Researcher: A lone glycine sits among the methionines, valines and glutamates of a helical site on Terminase, our target.

The target sequence is: MVPNANARHFLLKAKQRDLIAAAGGIERAASVCSYGKSTVGRWANSDSPELMPLDAIFALEEETGRFDLSEAIASARGRRFAETEVAASDNVSVMASHAEAVVQMGELMTAGALAFADGKLTPAEASQIDKALAGVERSLAEYRKVVASVRGQGGLSLVGGGVA

The starting minibinder, 74 residues long, is: SEQEVKDLQEIIKIGLEIQEAVIKYANDPEKLKKKMEKLLKEGDGLKDSPFYDLARRLMEQANKLIALAEKKMQ

Backbone model:
């Protein structure tokens, strides 16, 4: 359902305030988006009618990984933000990213246990540890993207029951 | 799905138990081996899961640790 003009405005103001808070408050958000404190303060103030410009939206959403404001804009036009729609429908992907990180950290632990067992660390064993380290780095980077997506949509229910 | 969530929870549990056992049984290779053998059975129970690749990787870790434990017992 697309809200009327007053409801849309109040929704956007609420999402702006939340985005500024997620960025660390008015002063930090101002630094991130390269606008003045007083300007960002007006964006956060529900009594001010001002909406932030597109470049500020991009900067703050990129910094925080929160896309609630962009989603609200798209929703006002009867559209869905494709990335949020995928993330909102699949709590399994969050848990799978977590499970991948657990498995990968276990592979690093196992590589270390094997490598250190004989009191020597050969170049081949060091190479295996480095390979496992690279895997941990990749799994954590991917997990952070998924976490950023959940933050951008305002949370996620993991229990499968409706959040109604 | 609810089954996919349960499978992932089991995989996470097995992974954490492997890590805990390596620390807890660092000086008890017989107990380490017994724990890893139990976890292998639990991982094999996931063979029909769409996440079985993760379970197989956990089982590979367990097998490597069994071999390490057997070497220490010799």
């Amino acid at each position: 359902m697309v809200p009327n003009a007053n409801a849309r405005h109040f929704l956007l103001k609420a999402k702006q305030r939340d985005l500024i808070a997620a960025a660390g408050g008015i002063e930090r958000a101002a630094s991130v988006c390269s606008y003045g404190k007083s300007t960002v303060g007006r964006w956060a103030n529900s009594d001010s009618p001002e909406l932030m410009p597109l470049d500020a939206i991009f900067a703050l959403e990129e910094e925080t990984g929160r896309f609630d404001l962009s989603e609200a804009i798209a929703s006002a036009r009867g559209r869905r933000f494709a990335e949020t729609e995928v993330a909102a429908s699949d709590n399994v992907s969050v848990m799978a990213s977590h499970a991948e990180a657990v498995v990968q950290m276990g592979e690093l632990m196992t590589a270390g246990a094997l490598a250190f067992a004989d009191g020597k660390l050969t170049p081949a064993e060091a190479s295996q540890i480095d390979k496992a380290l690279a895997g941990v780095e990749r799994s954590l980077a991917e997990y952070r993207k998924v976490v950023a997506s959940v933050r951008g949509q305002g949370g996620l229910s993991l229990v499968g029951g409706g959040v109604a | 799905s609810e089954q996919e969530v349960k499978d992932l929870q089991e995989i996470i549990k097995i992974g954490l138990e492997i890590q805990e056992a390596v620390i807890k049984y660092a000086n008890d290779p017989e107990k380490l081996k017994k724990k890893m053998e139990k976890l292998l059975k639990e991982g094999d129970g996931l063979k029909d899961s769409p996440f079985y690749d993760l379970a197989r990787r956990l089982m590979e870790q367990a097998n490597k640790l069994i071999a390490l434990a057997e070497k220490k017992m010799q």

How do they meet?

Modeller: Binder helices 1 and 3 lie along target residues N91 to A117, which include that glycine, G106. Every residue we discuss numbered above 74 is the target's, and the rest are the binder's. All structures and binding changes are computational predictions, unconfirmed by measurement. Each mutant is built on and compared with the reference, the best design so far.

Researcher: Binder Q19 hydrogen-bonds to the target's V102 backbone and, like V22, touches M109, while F51 rests on V92. Is Q19Y+V22D+F51I favourable for binding?

Modeller: No, it is predicted to be strongly unfavourable. No reliable bound structure emerges. A bulky ring at 19 or a charge beside nonpolar M109 could be responsible, but the mutations' effects cannot be separated.

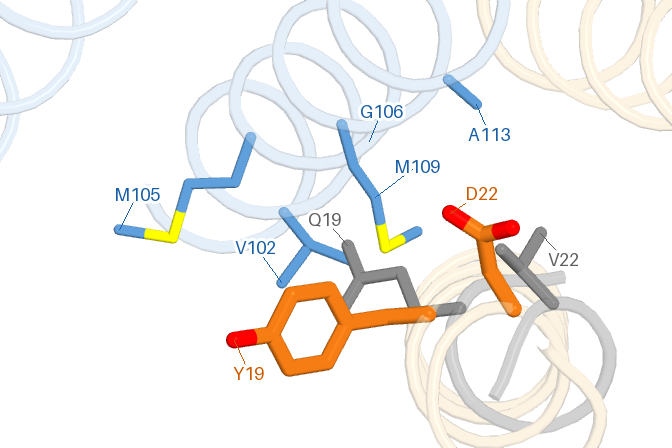
Q19Y and V22D near target V102, M105, G106, M109 and A113, with old side chains gray, new ones orange and target residues blue. Throughout, dashed lines are the polar contacts of just the one model drawn; a bond that most other predictions lack is treated as absent in the text.

Researcher: Binder Q9 touches M95, Q61 bonds to the V103 backbone and lies over G106 and E107, and K64 meets T110 and L114. What does Q9G+Q61N+K64M do to binding strength?

Modeller: Predicted strength decreases. M64 keeps the lysine's partners, but G9 and N61 only graze the target, and the backbone bonds from positions 61 and 19 disappear. The shortened residues probably lack the reach.

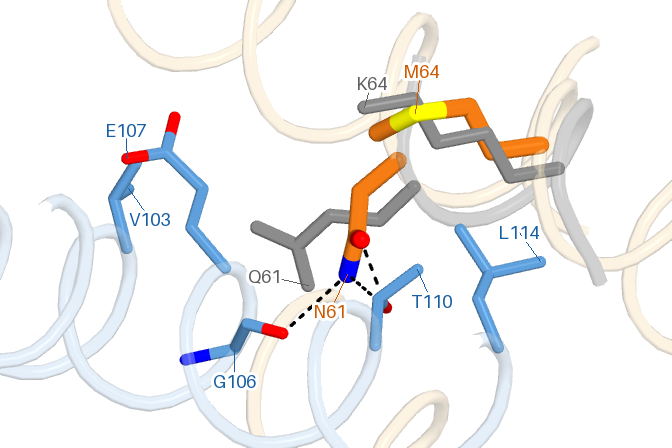
Q61N and K64M beside target V103, G106, E107, T110 and L114.

Researcher: How would binding shift with Q61I alone, replacing the glutamine bonded to target V103?

Modeller: It is expected to weaken. Isoleucine still covers G106 and E107, but its side chain cannot hydrogen-bond, which may explain the drop. Elsewhere, Q19 loses its bond to V102, E4 leaves V92 and K64 leaves L114.

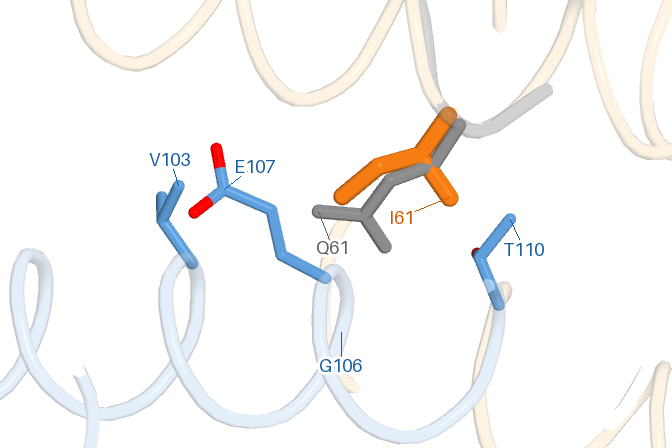
Q61I with target V103, G106, E107 and T110.

Researcher: Binder L54, on helix 3, lies against E100 and V103. True or false: L54F alters recognition of the target.

Modeller: False; predicted recognition stays about steady. The ring also reaches A99, while R57 loses its salt bridge to E107, so gain and loss may cancel. The starting design remains the reference.

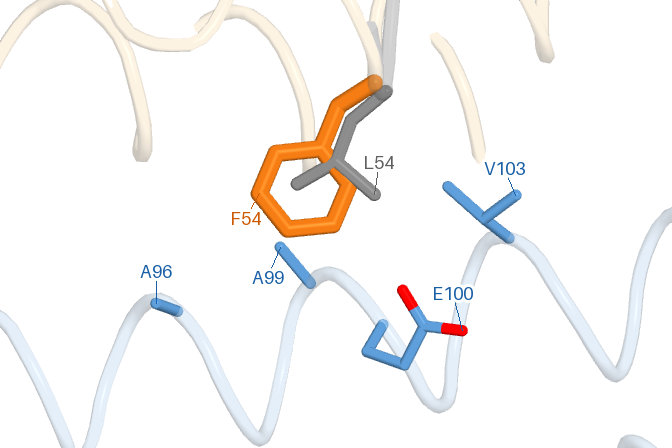
L54F with target A96, A99, E100 and V103.

Researcher: Binder A26 sits in a loop with no lasting target contact. How does binding shift, if at all, with A26Q?

Modeller: It shifts upward in the prediction, and this mutant becomes the reference. Glutamine makes no lasting contact either, so the contacts do not explain the gain.

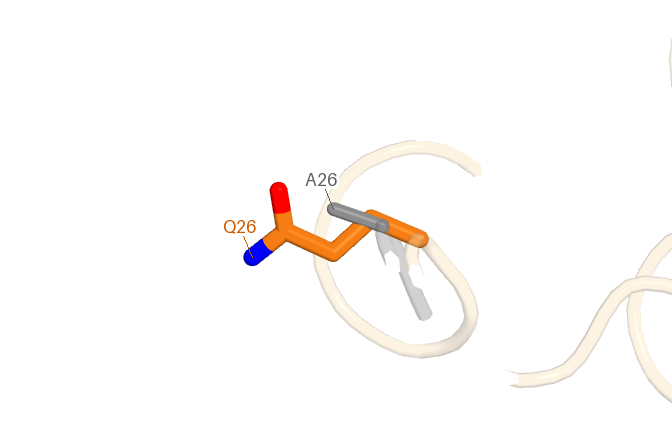
A26Q, with no target residue near enough to draw.

Researcher: Binder V5, early in helix 1, touches M95. Where does V5E land relative to the reference?

Modeller: Above it in predicted binding, so V5E is kept alongside A26Q. Glutamate still touches M95, and binder L16 now meets V102. Glutamate suits a helix better than valine does, especially near its start, which might help helix 1 settle against the target.

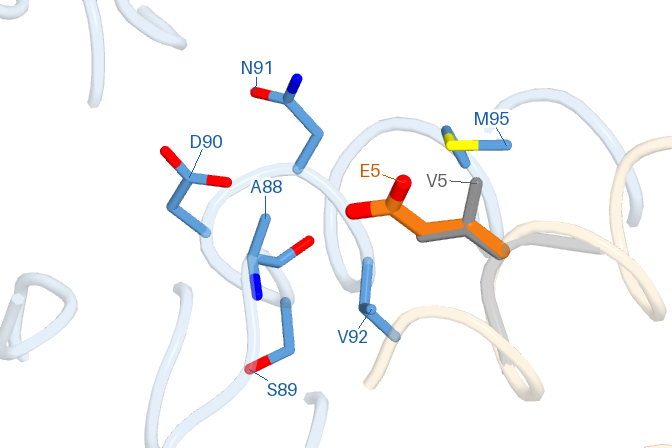
V5E near target A88 through V92 and M95, with the old binder laid onto the new pose.

Researcher: Is L54K favourable, replacing the leucine against target E100 and V103?

Modeller: It is predicted to be neutral, so leucine stays. Lysine forms a salt bridge with E100 but gives up the leucine's packing, apparently an even trade.

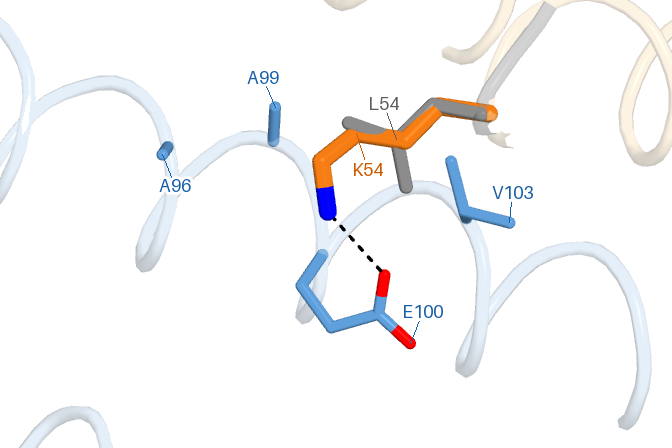
L54K with target A96, A99, E100 and V103.

Researcher: What is the impact of Q61A, at the glutamine that spans target G106 and E107 and bonds to V103?

Modeller: Computed binding strength decreases sharply. Alanine touches only T110, and Q19 loses a contact with G106, although I23 gains one with M109. Glycine leaves the target's backbone accessible here, and alanine probably has neither the length nor the polarity to use that opening.

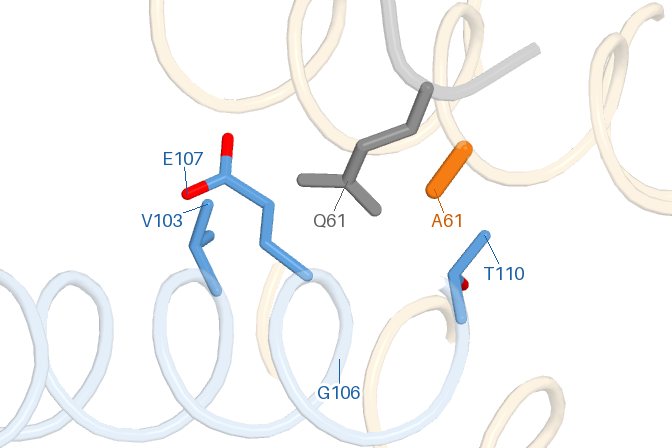
Q61A with target V103, G106, E107 and T110.

Researcher: In the reference, Q19 bonds to the V102 backbone and touches G106 and M109. How would binding shift with Q19T?

Modeller: It would likely weaken, according to the prediction. Threonine merely brushes M109, the backbone bond is gone, and L16 parts from V102. Being polar seems insufficient when the side chain is too short to reach the backbone.

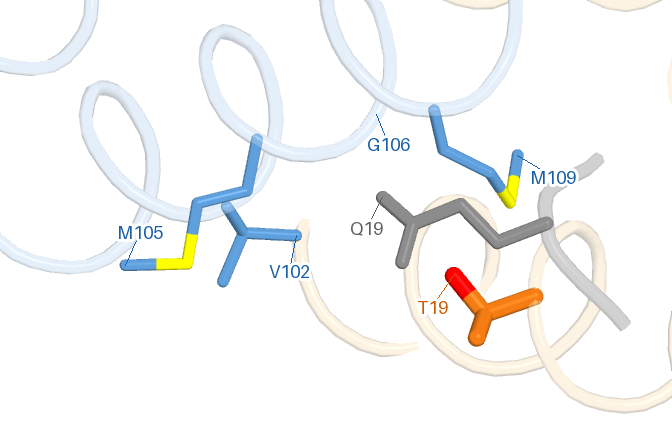
Q19T with target V102, M105, G106 and M109.

Researcher: Binder V22 touches M109, while M36 in helix 2 and Y52 in helix 3 have no lasting target contact. True or false: V22N+M36A+Y52R alters recognition.

Modeller: True; predicted recognition improves, and all three mutations enter the reference. N22 keeps M109 and adds a hydrogen bond to T110, while A36 and R52 stay off the interface. I23 now meets M109 and Q61 also bonds to the E107 backbone, though Q19 leaves G106. An amide beside the threonine's hydroxyl is a plausible benefit, but no mutant isolates it.

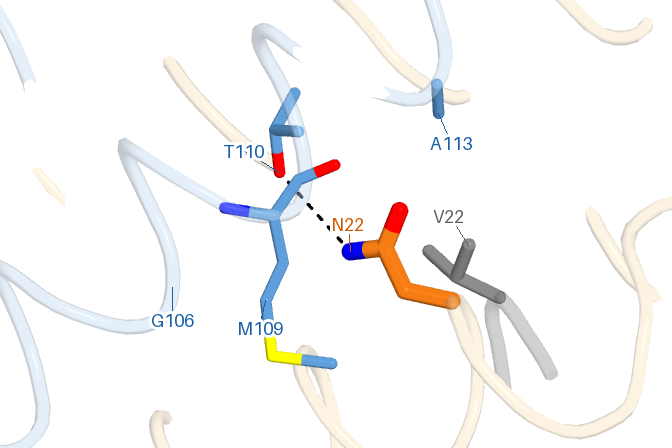
V22N with target G106, M109, T110 and A113.

Researcher: Binder L8 nestles among V92, M95 and A96, N22 contacts M109 and T110, and R57 touches V103 and forms salt bridges with E100 and E107. How does binding shift, if at all, with L8M+N22V+R57Q?

Modeller: Modelled binding shifts far downward. M8 keeps the same neighbours, V22 loses the T110 bond, and Q57 exchanges the salt bridges for a hydrogen bond to Q104. Q61 loses its bond to the E107 backbone. New polar contacts to E107 from Q61 and K64 apparently cannot compensate, though no single mutation can be blamed.

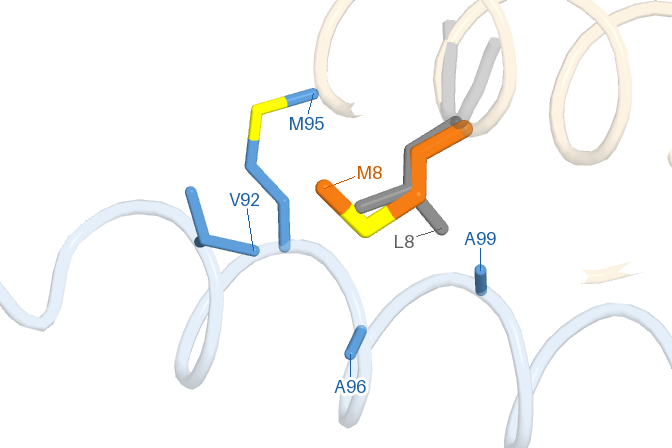
L8M with target V92, M95, A96 and A99.

Researcher: Binder L54 still lies against E100 and V103. Where does L54F land relative to the current reference?

Modeller: On par in predicted binding, so it is not kept. The ring again adds A99, this time with no loss elsewhere. That suggests the extra contact is simply worth little.

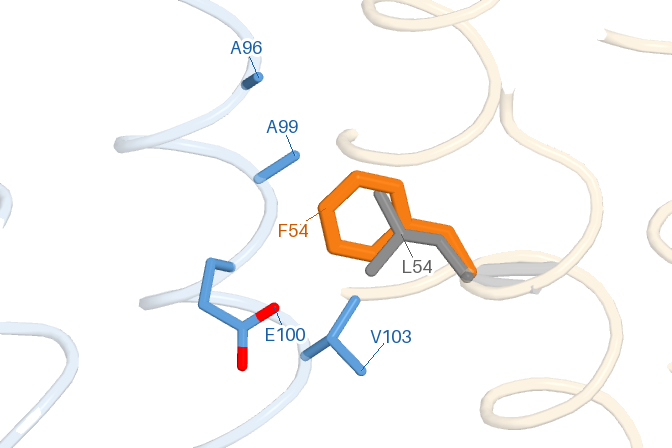
L54F near target A96, A99, E100 and V103, with the old binder laid onto the new pose.

Researcher: Binder Q61 now lies over G106 and bonds to the backbone at V103 and E107. Is Q61K favourable?

Modeller: No, the prediction is strongly unfavourable. Lysine lies along G106, E107 and T110 and forms a salt bridge with E107, but the backbone bonds vanish. N22 also leaves M109 and T110, and L16 leaves V102. A charge pair seems a poor substitute for an amide that can both donate and accept hydrogen bonds.

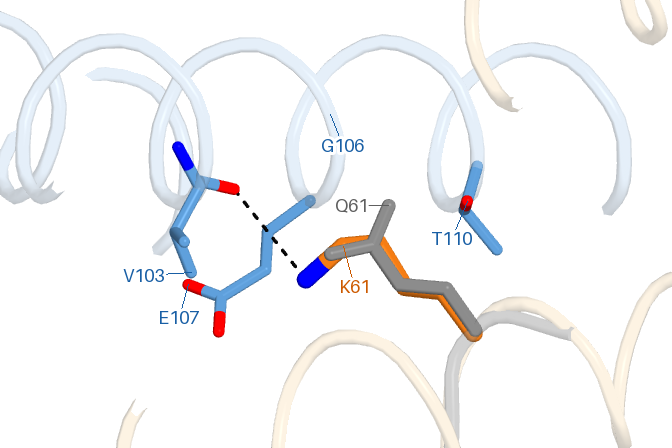
Q61K near target V103, G106, E107 and T110, with the old binder laid onto the new pose.

Researcher: Binder I12 sits against H98 and A99, L58 against V103, and Q61 makes those backbone bonds. What is the impact of I12A+L58H+Q61K?

Modeller: Predicted binding strength decreases greatly, and the binder cannot be placed with confidence. Q61K alone is already very costly, so any added harm from shrinking I12 or making position 58 polar is uncertain.

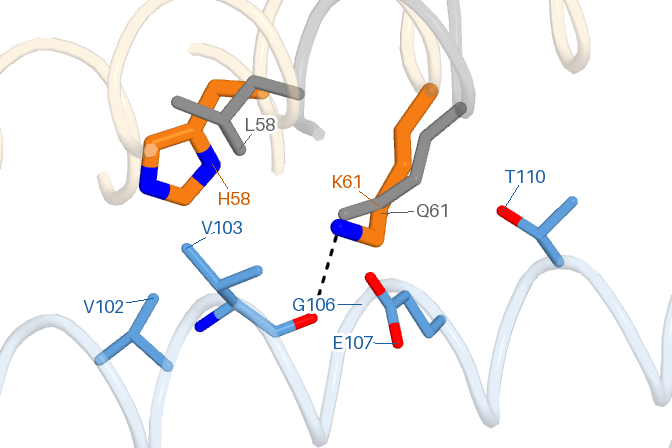
Q61K and L58H with target V102, V103, G106, E107 and T110.

Researcher: Binder I11, in helix 1, only grazes A99 and V103. How would binding shift with I11V?

Modeller: It is not expected to shift, and I11 stays. Valine grazes the same residues, so the missing methyl group probably contributes little.

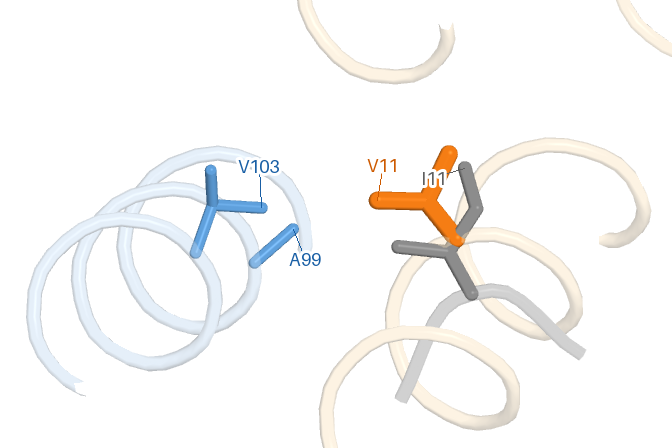
I11V with target A99 and V103.

Researcher: Binder I23, late in helix 1, rests on M109. True or false: I23V alters recognition.

Modeller: False; computed recognition holds about steady, and the reference is unchanged. Valine scarcely reaches M109, suggesting that this contact is dispensable, perhaps because Q19 and N22 also cover that methionine.

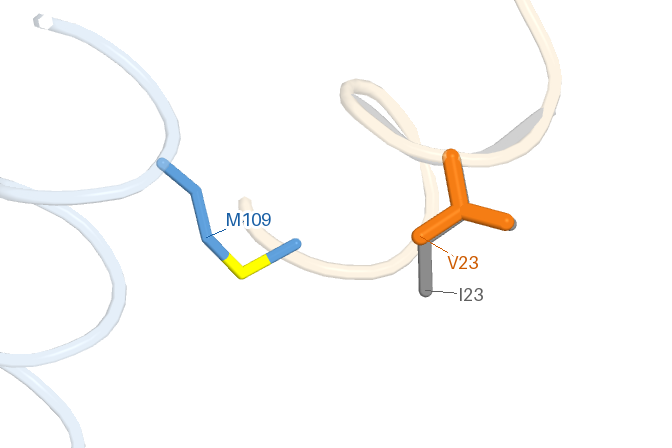
I23V near target M109, with the old binder laid onto the new pose.

Researcher: Binder Q19 bonds to the V102 backbone and touches M105 and M109, R57 pairs with E100 and E107, and Q61 bonds to the V103 and E107 backbone. How does binding shift, if at all, with Q19I+R57Q+Q61Y?

Modeller: It shifts steeply downward in the prediction. I19 keeps the methionines, Q57 bonds to Q104, and Y61 covers V103, G106, E107 and T110 while bonding to E107. However, the glutamines' backbone bonds and the arginine's salt bridges are gone, as are N22's bond to T110, I23's contact with M109 and L54's with E100. Broad coverage probably cannot replace that polar network, though the individual effects are entangled.

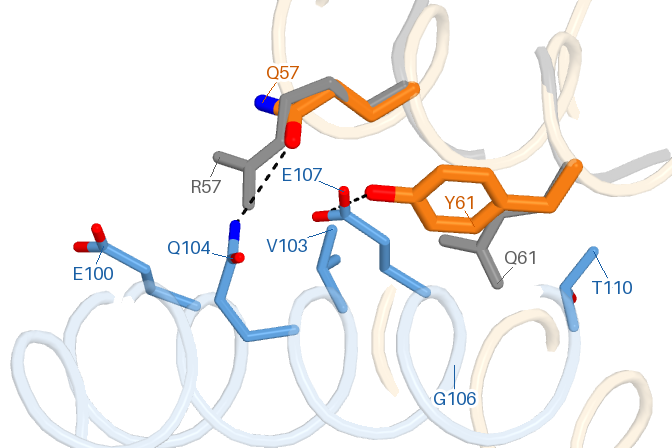
Q61Y and R57Q with target E100, V103, Q104, G106, E107 and T110.

Researcher: Which design is best overall?

Modeller: The reference carrying V5E+V22N+A26Q+M36A+Y52R, which is predicted to bind far better than the start and has a confidently modelled interface.

Its sequence is: SEQEEKDLQEIIKIGLEIQEANIKYQNDPEKLKKKAEKLLKEGDGLKDSPFRDLARRLMEQANKLIALAEKKMQ

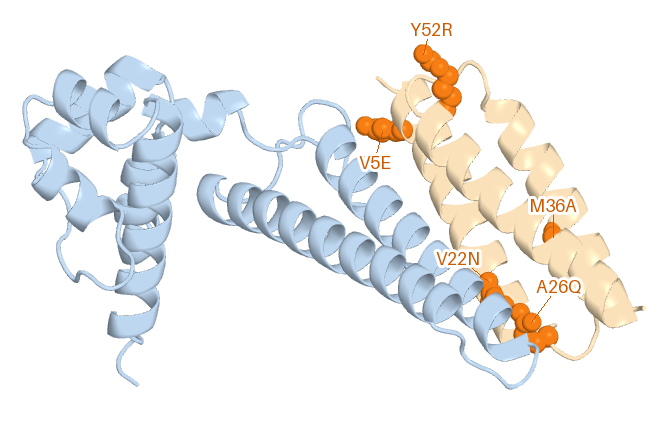
The whole final complex, with the target pale blue, the binder pale orange and side chains that differ from the start as orange spheres.

Researcher: What does this target want from a binder?

Modeller: The predictions favour glutamines at binder positions 19 and 61, reaching the target backbone around G106. Every mutant replacing either fares worse, including the single mutations. They also favour R57 between target E100 and E107, and N22 beside T110, although that evidence comes from combined mutations. E5 and Q26 each help without adding a contact of their own.

Around this polar centre, binder L8, I12, L16, L58, L65 and L68 supply nonpolar packing, though none is tested alone. Position 54 accepts leucine, phenylalanine or lysine, and positions 11 and 23 tolerate valine. The predictions argue against shortening the central glutamines or trading their backbone hydrogen bonds for bulk or charge, even when the replacement makes new contacts.